The surface this antibody Fv covers on its target, a DUF2249 domain-containing protein from Mycobacteriaceae, takes in the N-terminal strand, the helical stretches that follow it and parts of the neighbouring loops.

Target sequence: MSEAELDARVLPRSEKHKTIFATFAELAAGESFVLLNDHEPEPLRLEFEREHPGSYGWEDLERGAGRGALWRTRISRLSSTAVPWILTDTTTTGDGTARSS

Starting design: VH: EVQLQESGPSLVKPSQTLSLTCSVTGDSITSNHWSWIRKFPGNKLEYMGYILYSGGTSYHPSLKSRISITRDTSKNQHYLQLSSVTTEDTATYYCANVFRSYWGEGTLVTVSA VL: DIVLTQSPATLSVTPGDSVSLSCRASQSTLLTFHWYQQKSHESPRLLIKYAKILQSGIPSRFSGSGSGTDFTLSINSVETEDFGMYFCQQASNSPYTFGGGTKLEIK

Here is the predicted structure of the unmutated complex.
């Protein structure tokens, strides 16, 4: 089975962010999609870290070399059964630090 | 208002190259990504490929050896070339932006000896 | 290639009826899934993008739902202007593919 791809290069700029996060929100635990981009998506990864700490996976499949080169990133929804406290979603974990994986 | 219009020959002989032009008015072609879609007899639609504003292209795998999508920003036009055509390439050809919110009127191309 | 199977192939209705058009994908797709209307002698028109988002200028009687492999276009209280062809499209796996269409006709 081919892995689903979201090609951000063909999305309107105003729709990129919301489409990517909506796509992620529709994943079941353990599912993933591949994001295609024409630049390194580090700002996006930082958003995932902030908004979904410990609940997303991020894997570089292809790193572009130079301007406009193809970047491919697998973005995964981590299992929700691995979250011990659903009612304790705060920026601070039990060790007193604000972290995300 | 953005408008797209396809133009080119309505009859092409087998083995020749089909060449179509999409003329865009109402916006610059560098403000969008552009695609070609065709509709076969029997209402089957095929997404042929696209060109990004950066110039990068993506093509349907079954067409990749025969297709070229290009553009000329000074004329505000983008182009489809499909080489080595057969009668199975008979279809109505549409240009559209890749967001599919703007479509041309379509042009019927018949491939016949 | 992801095959999109639309059903029914033809749907005959009276204005005022409410209908649902089905599109089933051969494998799971992302929300980059769209619906188009094509009336006789017209170009396709985007109705719904991202499975659920109604496009500007499209009447609110149209709606989209579904995810994964099963997608539905619903028309609440069909009007005479709604007759024509309806196509679904996925843009989650190359090559992008369309369904075979559903003809909505007056009966």
């Amino acid at each position: 089975m081919s892995e689903a791809e979201l090609d951000a290069r063909v999305l309107p700029r105003s729709e990129k962010h919301k489409t990517i996060f909506a796509t992620f929100a529709e994943l079941a635990a353990g599912e993933s999609f591949v994001l295609l981009n024409d630049h390194e998506p580090e700002p996006l990864r930082l958003e995932f870290e902030r908004e979904h700490p410990g609940s997303y996976g991020w894997e570089d499949l292809e790193r572009g070399a130079g301007r406009g080169a193809l970047w491919r990133t697998r973005i995964s929804r981590l299992s929700s059964t691995a979250v011990p406290w659903i009612l304790t979603d705060t920026t601070t974990t039990g060790d007193g630090t604000a972290r995300s994986s | 208002e953005v408008q797209l219009q396809e133009s080119g020959p309505s009859l092409v002989k087998p083995s020749q190259t089909l060449s179509l032009t999409c003329s865009v008015t109402g916006d610059s072609i560098t403000s969008n990504h552009w695609s070609w879609i065709r509709k076969f007899p029997g209402n089957k639609l095929e997404y042929m490929g696209y060109i990004l504003y950066s110039g990068g292209t993506s093509y349907h795998p079954s067409l990749k050896s025969r297709i070229s999508i290009t553009r000329d920003t000074s004329k505000n036009q983008h182009y489809l070339q499909l080489s080595s055509v057969t009668t199975e390439d008979t279809a109505t050809y549409y240009c559209a932006n890749v967001f599919r919110s703007y479509w041309g009127e379509g042009t019927l191309v018949t491939v016949s000896a | 290639d992801i095959v999109l199977t639309q059903s029914p192939a033809t749907l005959s209705v009276t204005p005022g009826d409410s209908v649902s058009l089905s599109c089933r994908a051969s494998q799971s797709t992302l929300l980059t899934f769209h619906w188009y209307q094509q009336k006789s002698h017209e170009s396709p028109r985007l109705l719904i993008k991202y499975a659920k988002i109604l496009q500007s200028g499209i009447p609110s009687r149209f709606s989209g739902s579904g995810s994964g492999t099963d997608f539905t276009l619903s028309i609440n209280s069909v009007e005479t202007e709604d007759f024509g062809m309806y196509f679904c499209q996925q843009a989650s796996n190359s090559p992008y593919t369309f369904g075979g269409g559903t003809k909505l006709e007056i009966k």

Target and binder are assembled only in models, so every structure and binding outcome here is a prediction rather than a measurement. Numbering runs sequentially along each chain, and binder residues carry the prefix VH or VL.

At the start, the VH loops gather around target Arg9 and Val10. VL lies along the N-terminal strand and reaches across a helix, where VL Lys49 and VL Lys52 form salt bridges with target Glu15 and Glu26, respectively. Each mutant is made from, and compared with, the best design so far, called the parent.

Problem 1. Could VL Thr32 to Asn give the binder a tighter hold on the target?

Solution. Yes, a much tighter hold is predicted. In CDR-L1, threonine only grazes target Leu6, whereas asparagine hydrogen bonds to the backbone of target Glu5. Its amide reaches farther than the threonine hydroxyl, which probably makes the bond possible. Other contacts shift too: VL Ser67 gains a hydrogen bond to target Glu26, VL Tyr50 loses one to target Glu15, and VH Arg100 replaces VH Phe99 against target Pro12. This mutant becomes the parent.

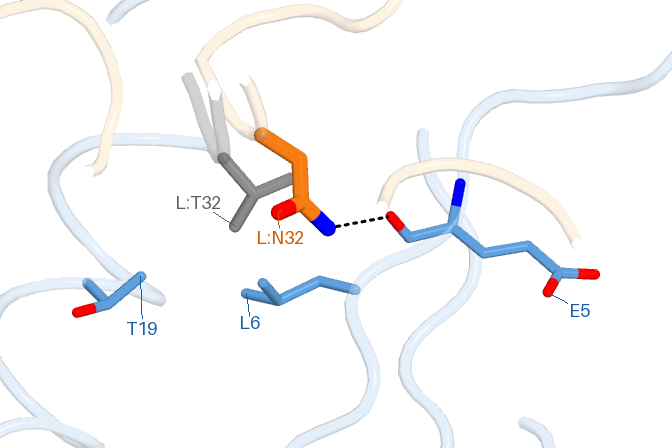
VL Thr32 to Asn beside target Glu5, Leu6 and Thr19, with the old side chain gray, the new one orange and target residues blue. These views use one predicted model apiece and draw its polar contacts as dashes; only those that persist from model to model count as bonds in the text.

Problem 2. Does the mutant combining VH Tyr53 to Phe, VH Arg100 to Asp and VL Asn93 to Pro bind less well than the parent?

Solution. Yes, it is predicted to bind far less well. In the parent, VH Tyr53 hydrogen bonds to target Asp38, VH Arg100 rests on target Pro12, and VL Asn93 bonds to target Ser2 and the Glu3 backbone. The mutant cannot be placed reliably, so its contacts are unknown. Phenylalanine and proline lack the groups that make those bonds, a plausible cost, but no single mutation can be blamed.

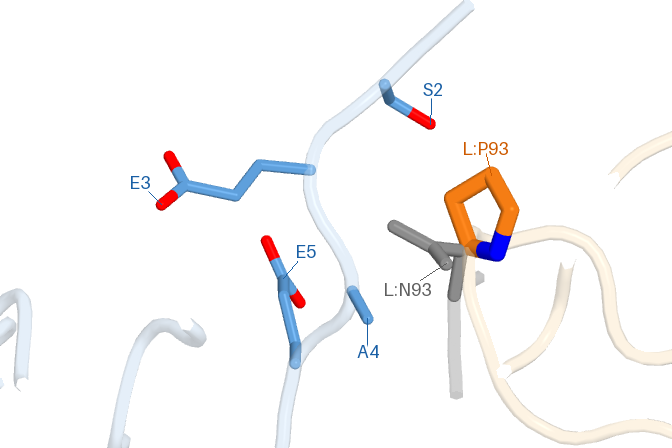
VL Asn93 to Pro, overlaid on the parent's pose, near target Ser2, Glu3, Ala4 and Glu5.

Problem 3. How does VL Leu31 to Ile look for binding?

Solution. Poor; predicted binding deteriorates. This CDR-L1 leucine lies against target Ala22 and Glu26. Isoleucine keeps both contacts and adds target Thr23, while VH Arg100 comes away from target Pro12. Branching next to the backbone may suit this helix face less well, despite the added contact. The parent stays.

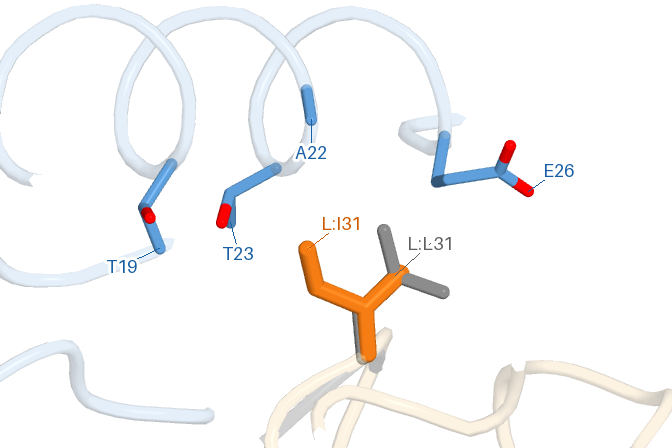
VL Leu31 to Ile with target Thr19, Ala22, Thr23 and Glu26.

Problem 4. Is the mutant with VH Leu52 to Ala, VL Ser92 to Gly and VL Tyr96 to Phe a weaker or stronger partner for the target?

Solution. Much weaker, according to the prediction. In the parent, VH Leu52 leans on target Arg9, VL Ser92 shares a backbone hydrogen bond with target Glu5, and VL Tyr96 brushes target Asp7. No dependable complex emerges for the mutant. Alanine may give up useful packing and glycine may loosen CDR-L3, but the three effects cannot be separated.

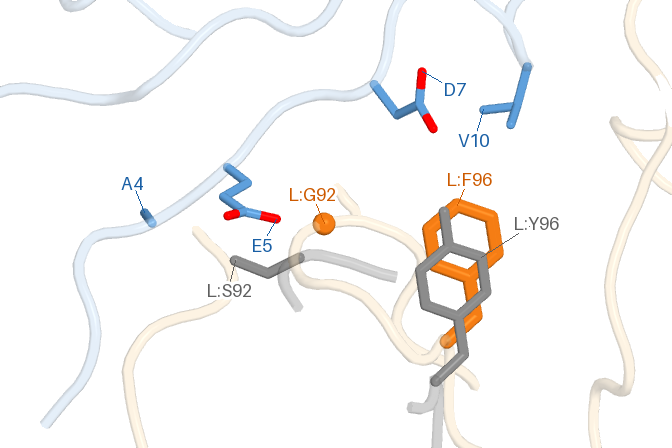
VL Ser92 to Gly and VL Tyr96 to Phe with target Ala4, Glu5, Asp7 and Val10.

Problem 5. What is the outcome of VL Asn32 to Asp for complex formation?

Solution. Complex formation is predicted to be strongly disfavoured. Asparagine bonds to the backbone of target Glu5, while the aspartate mutant has no trustworthy bound position. The two side chains are nearly the same shape, which points to chemistry: charged aspartate cannot donate a hydrogen bond, and it may be repelled by this acidic strand.

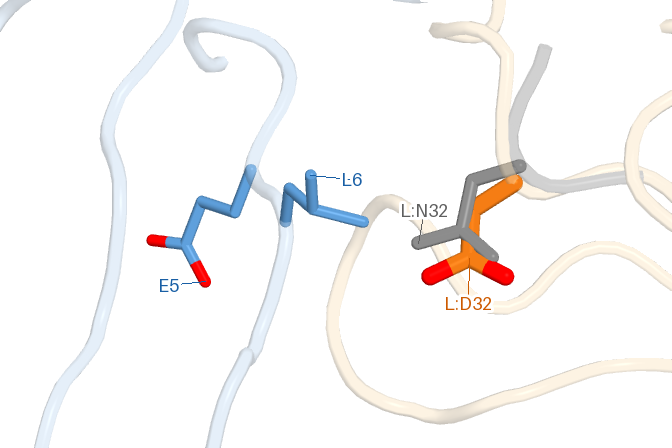
VL Asn32 to Asp, overlaid on the parent's pose, beside target Glu5 and Leu6.

Problem 6. Could VH Tyr53 to Phe, VH Ser54 to Asn and VL Tyr96 to Asn together tighten the hold?

Solution. No, the modelled hold is looser. In CDR-H2, VH Asn54 turns a faint contact with target Gly68 into a hydrogen bond to its backbone. However, VH Phe53 loses the bond to target Asp38, and VL Asn96 loses the light touch on target Asp7. The losses seem to outweigh the gain, and none of these mutations is kept.

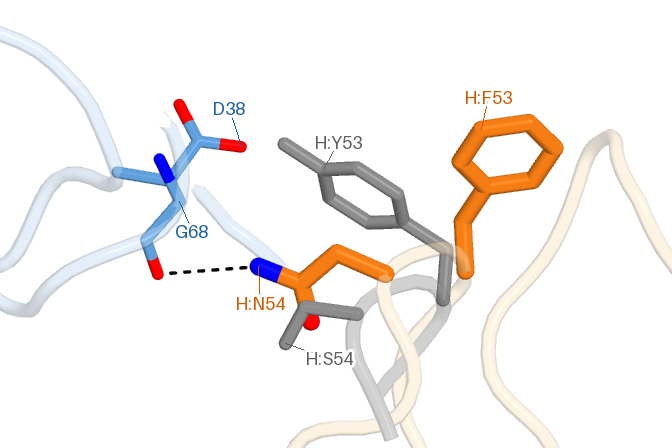
VH Tyr53 to Phe and VH Ser54 to Asn with target Asp38 and Gly68.

Problem 7. Does the VH His33 to Tyr mutant bind less well than the parent?

Solution. No, it is expected to bind better. Both rings sit against target Val10 from CDR-H1, so the contacts alone do not explain the gain. The larger tyrosine may cover the valine's nonpolar surface more fully. This mutant becomes the parent.

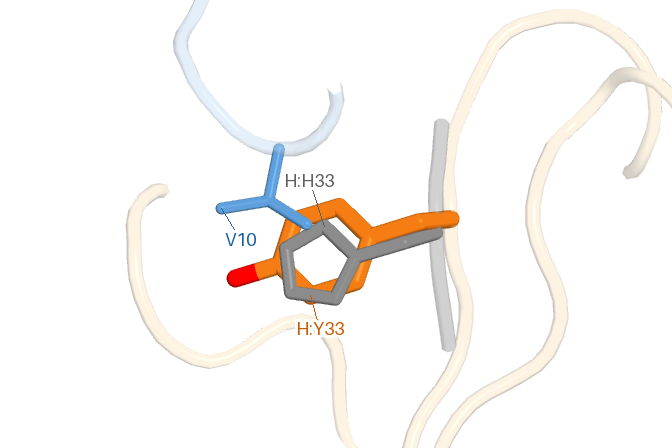
VH His33 to Tyr beside target Val10.

Problem 8. With VH Tyr33 in place, how does VL Leu31 to Ile look for binding?

Solution. Poor again, with computed binding declining. Isoleucine once more adds target Thr23 to the contacts with Ala22 and Glu26. This time VL Asn32 and VL Ser92 both lose their bonds to the target Glu5 backbone, although VL Gln27 gains one to target Ser2. A change of shape at the helix apparently disturbs the grip on the strand.

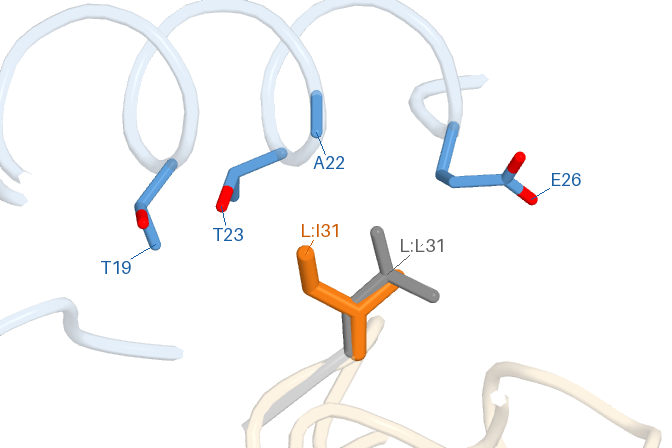
VL Leu31 to Ile near target Thr19, Ala22, Thr23 and Glu26.

Problem 9. Is the VL Tyr50 to Leu mutant a weaker or stronger partner?

Solution. Far weaker, it appears from the model. This CDR-L2 tyrosine spans target Leu6, Leu11 and Thr19, and with leucine the binder's placement becomes uncertain. Leucine is hydrophobic too, but probably lacks the reach and flat face needed to bridge strand, loop and helix.

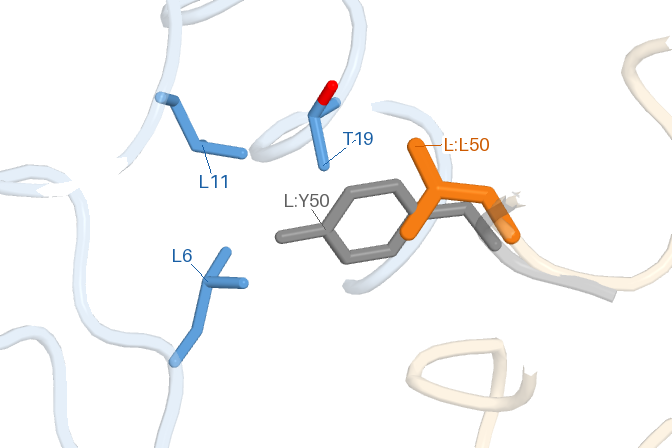
VL Tyr50 to Leu with target Leu6, Leu11 and Thr19.

Problem 10. What does VL Leu30 to Ile do to complex formation?

Solution. It is predicted to disfavour the complex heavily. The CDR-L1 leucine nestles among target Ala4, Thr23, Leu27 and Phe33, and the mutant finds no convincing fit. Since the two residues are isomers, this largely nonpolar patch seems to select for shape as well as greasiness.

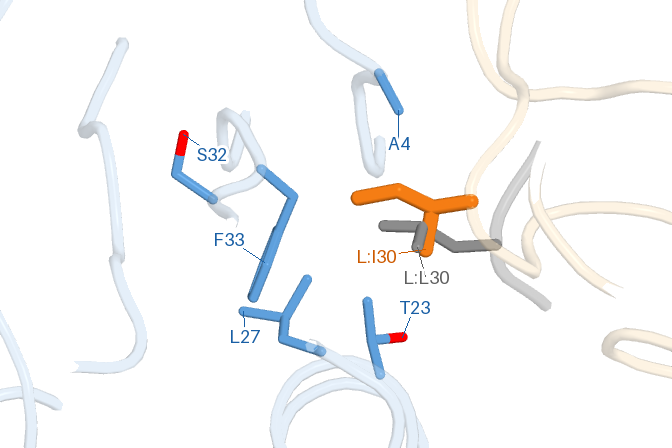
VL Leu30 to Ile with target Ala4, Thr23, Leu27, Ser32 and Phe33.

Problem 11. Could VL Ser92 to Phe give the binder a tighter hold?

Solution. No, a far looser hold is expected. The serine pairs backbone to backbone with target Glu5, and the mutant's contacts cannot be read reliably. Such a bond requires the main chains to lie close together, and a bulky ring may prevent that approach or distort CDR-L3.

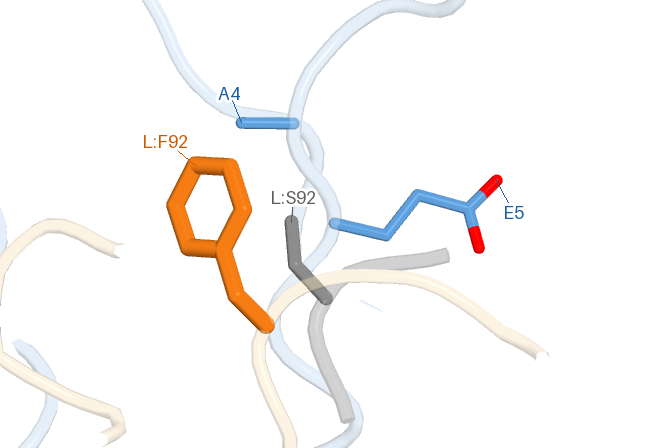
VL Ser92 to Phe beside target Ala4 and Glu5.

Problem 12. Does the VL Asn32 to Ala mutant bind less well than the parent?

Solution. Yes, much less well in the prediction. Alanine removes the amide that bonds to the target Glu5 backbone, and the model settles on no clear complex. With threonine, aspartate and alanine all far behind asparagine, the likely requirement is a hydrogen bond donor of suitable length.

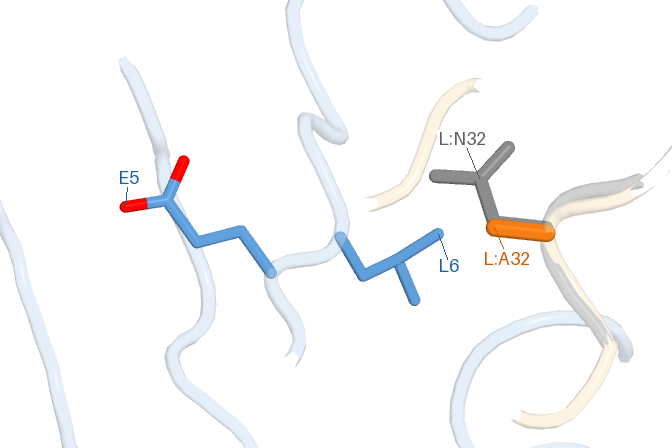
VL Asn32 to Ala beside target Glu5 and Leu6.

Problem 13. How does VH Tyr33 to Ser look for binding?

Solution. Poor; modelled binding falls. Tyrosine presses on target Val10, whereas serine only skims target Arg9 and Val10. VH Val98 now meets that valine and VL Gln27 gains a bond to target Ser2, but VL Ser92 loses its pairing with target Glu5. The result fits the idea that a broad side chain is useful here, and tyrosine stays.

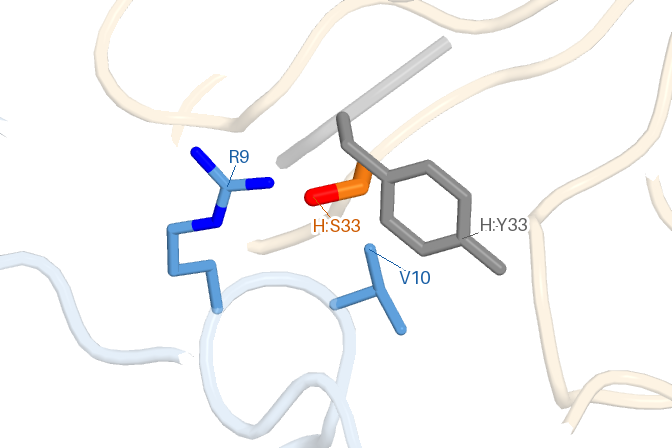
VH Tyr33 to Ser with target Arg9 and Val10.

Problem 14. Is the VL Leu31 to Val mutant a weaker or stronger partner?

Solution. Weaker, the prediction suggests. Valine keeps target Glu26 but trades target Ala22 for Thr23, with which neighbouring VL Leu30 loses contact. Valine and isoleucine both branch at the beta carbon and both fall short, so leucine's more distant branch probably fits better.

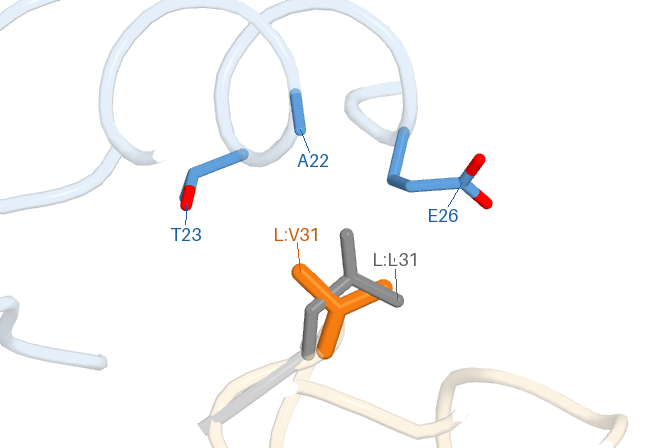
VL Leu31 to Val with target Ala22, Thr23 and Glu26.

Problem 15. What is the outcome of VH Ser54 to Asn with VH Gly56 to Asn for complex formation?

Solution. Complex formation is predicted to be favoured. In the parent, the serine scarcely reaches target Gly68 and the glycine has no lasting contact. Both asparagines hydrogen bond to the backbone of target Gly68, a natural way to engage a residue without a side chain. VH Asn54 also appears in the weaker mutant of Problem 6, but neither mutation is tested alone, so the credit belongs to the pair. This mutant becomes the parent.

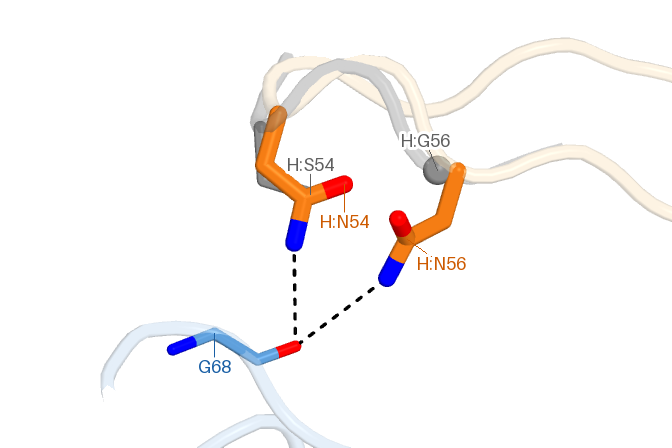
VH Ser54 to Asn and VH Gly56 to Asn beside target Gly68.

Problem 16. Could VH Ser58 to Glu, VH Val98 to Pro and VH Phe99 to Leu tighten the hold?

Solution. Yes, the computed hold is tighter. Where VH Ser58 makes no consistent contact, glutamate forms a salt bridge with target Arg9. In CDR-H3, neither valine nor proline at VH 98 steadily engages the target, and VH Leu99 touches target Val10 more lightly than phenylalanine does. Elsewhere, VL Leu30 gains packing against target Phe33, as does VL Ser67 against target Glu26. The salt bridge is an attractive explanation, but its share is not isolated. All three mutations are kept.

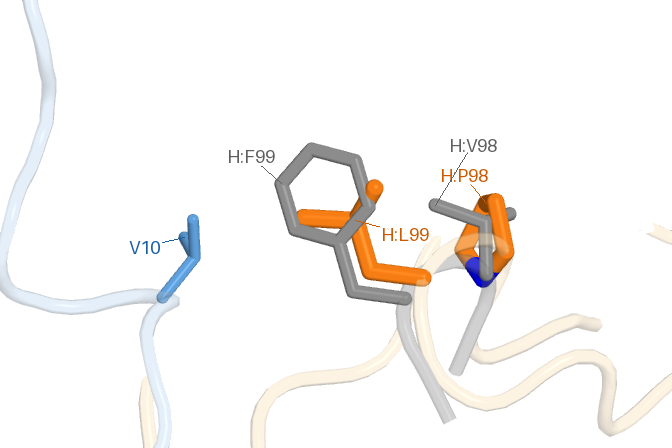
VH Phe99 to Leu and VH Val98 to Pro near target Val10.

This mutant is the best design overall, with a confidently modelled interface and far better predicted binding than the start. It carries VL Thr32 to Asn and, in VH, His33 to Tyr, Ser54 to Asn, Gly56 to Asn, Ser58 to Glu, Val98 to Pro and Phe99 to Leu.

Final design: VH: EVQLQESGPSLVKPSQTLSLTCSVTGDSITSNYWSWIRKFPGNKLEYMGYILYNGNTEYHPSLKSRISITRDTSKNQHYLQLSSVTTEDTATYYCANPLRSYWGEGTLVTVSA VL: DIVLTQSPATLSVTPGDSVSLSCRASQSTLLNFHWYQQKSHESPRLLIKYAKILQSGIPSRFSGSGSGTDFTLSINSVETEDFGMYFCQQASNSPYTFGGGTKLEIK

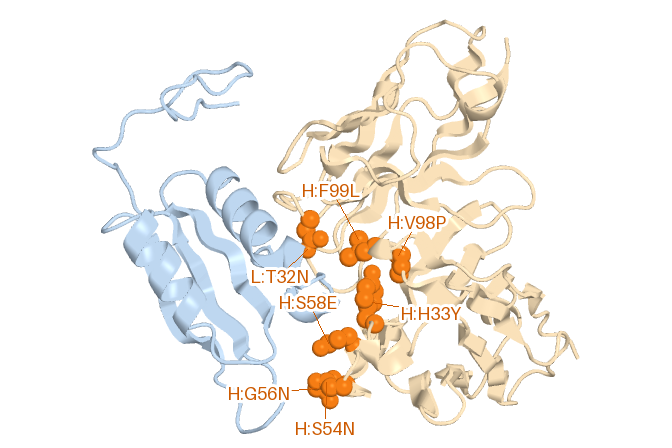
The whole final complex, with the target pale blue, the binder pale orange and side chains that differ from the start as orange spheres.

The predictions favour a binder that holds the target's N-terminal strand by its backbone, with an amide at VL 32 and a compact serine at VL 92 both engaging target Glu5. Around this anchor they favour closely fitted packing: leucine at VL 30 and VL 31 against the helix, tyrosine at VL 50 across target Leu6, Leu11 and Thr19, and tyrosine at VH 33 over target Val10.

On evidence from combined mutations only, they also favour polar partners in CDR-H2: VH Tyr53 for target Asp38, asparagines near target Gly68, and VH Glu58 opposite target Arg9. The VL lysines paired with target Glu15 and Glu26 remain in the final interface, though their contribution is untested. The changes to avoid are beta branching at VL 30 or VL 31, an acid or a short side chain at VL 32, bulk at VL 92, and loss of the ring at VL 50 or VH 33.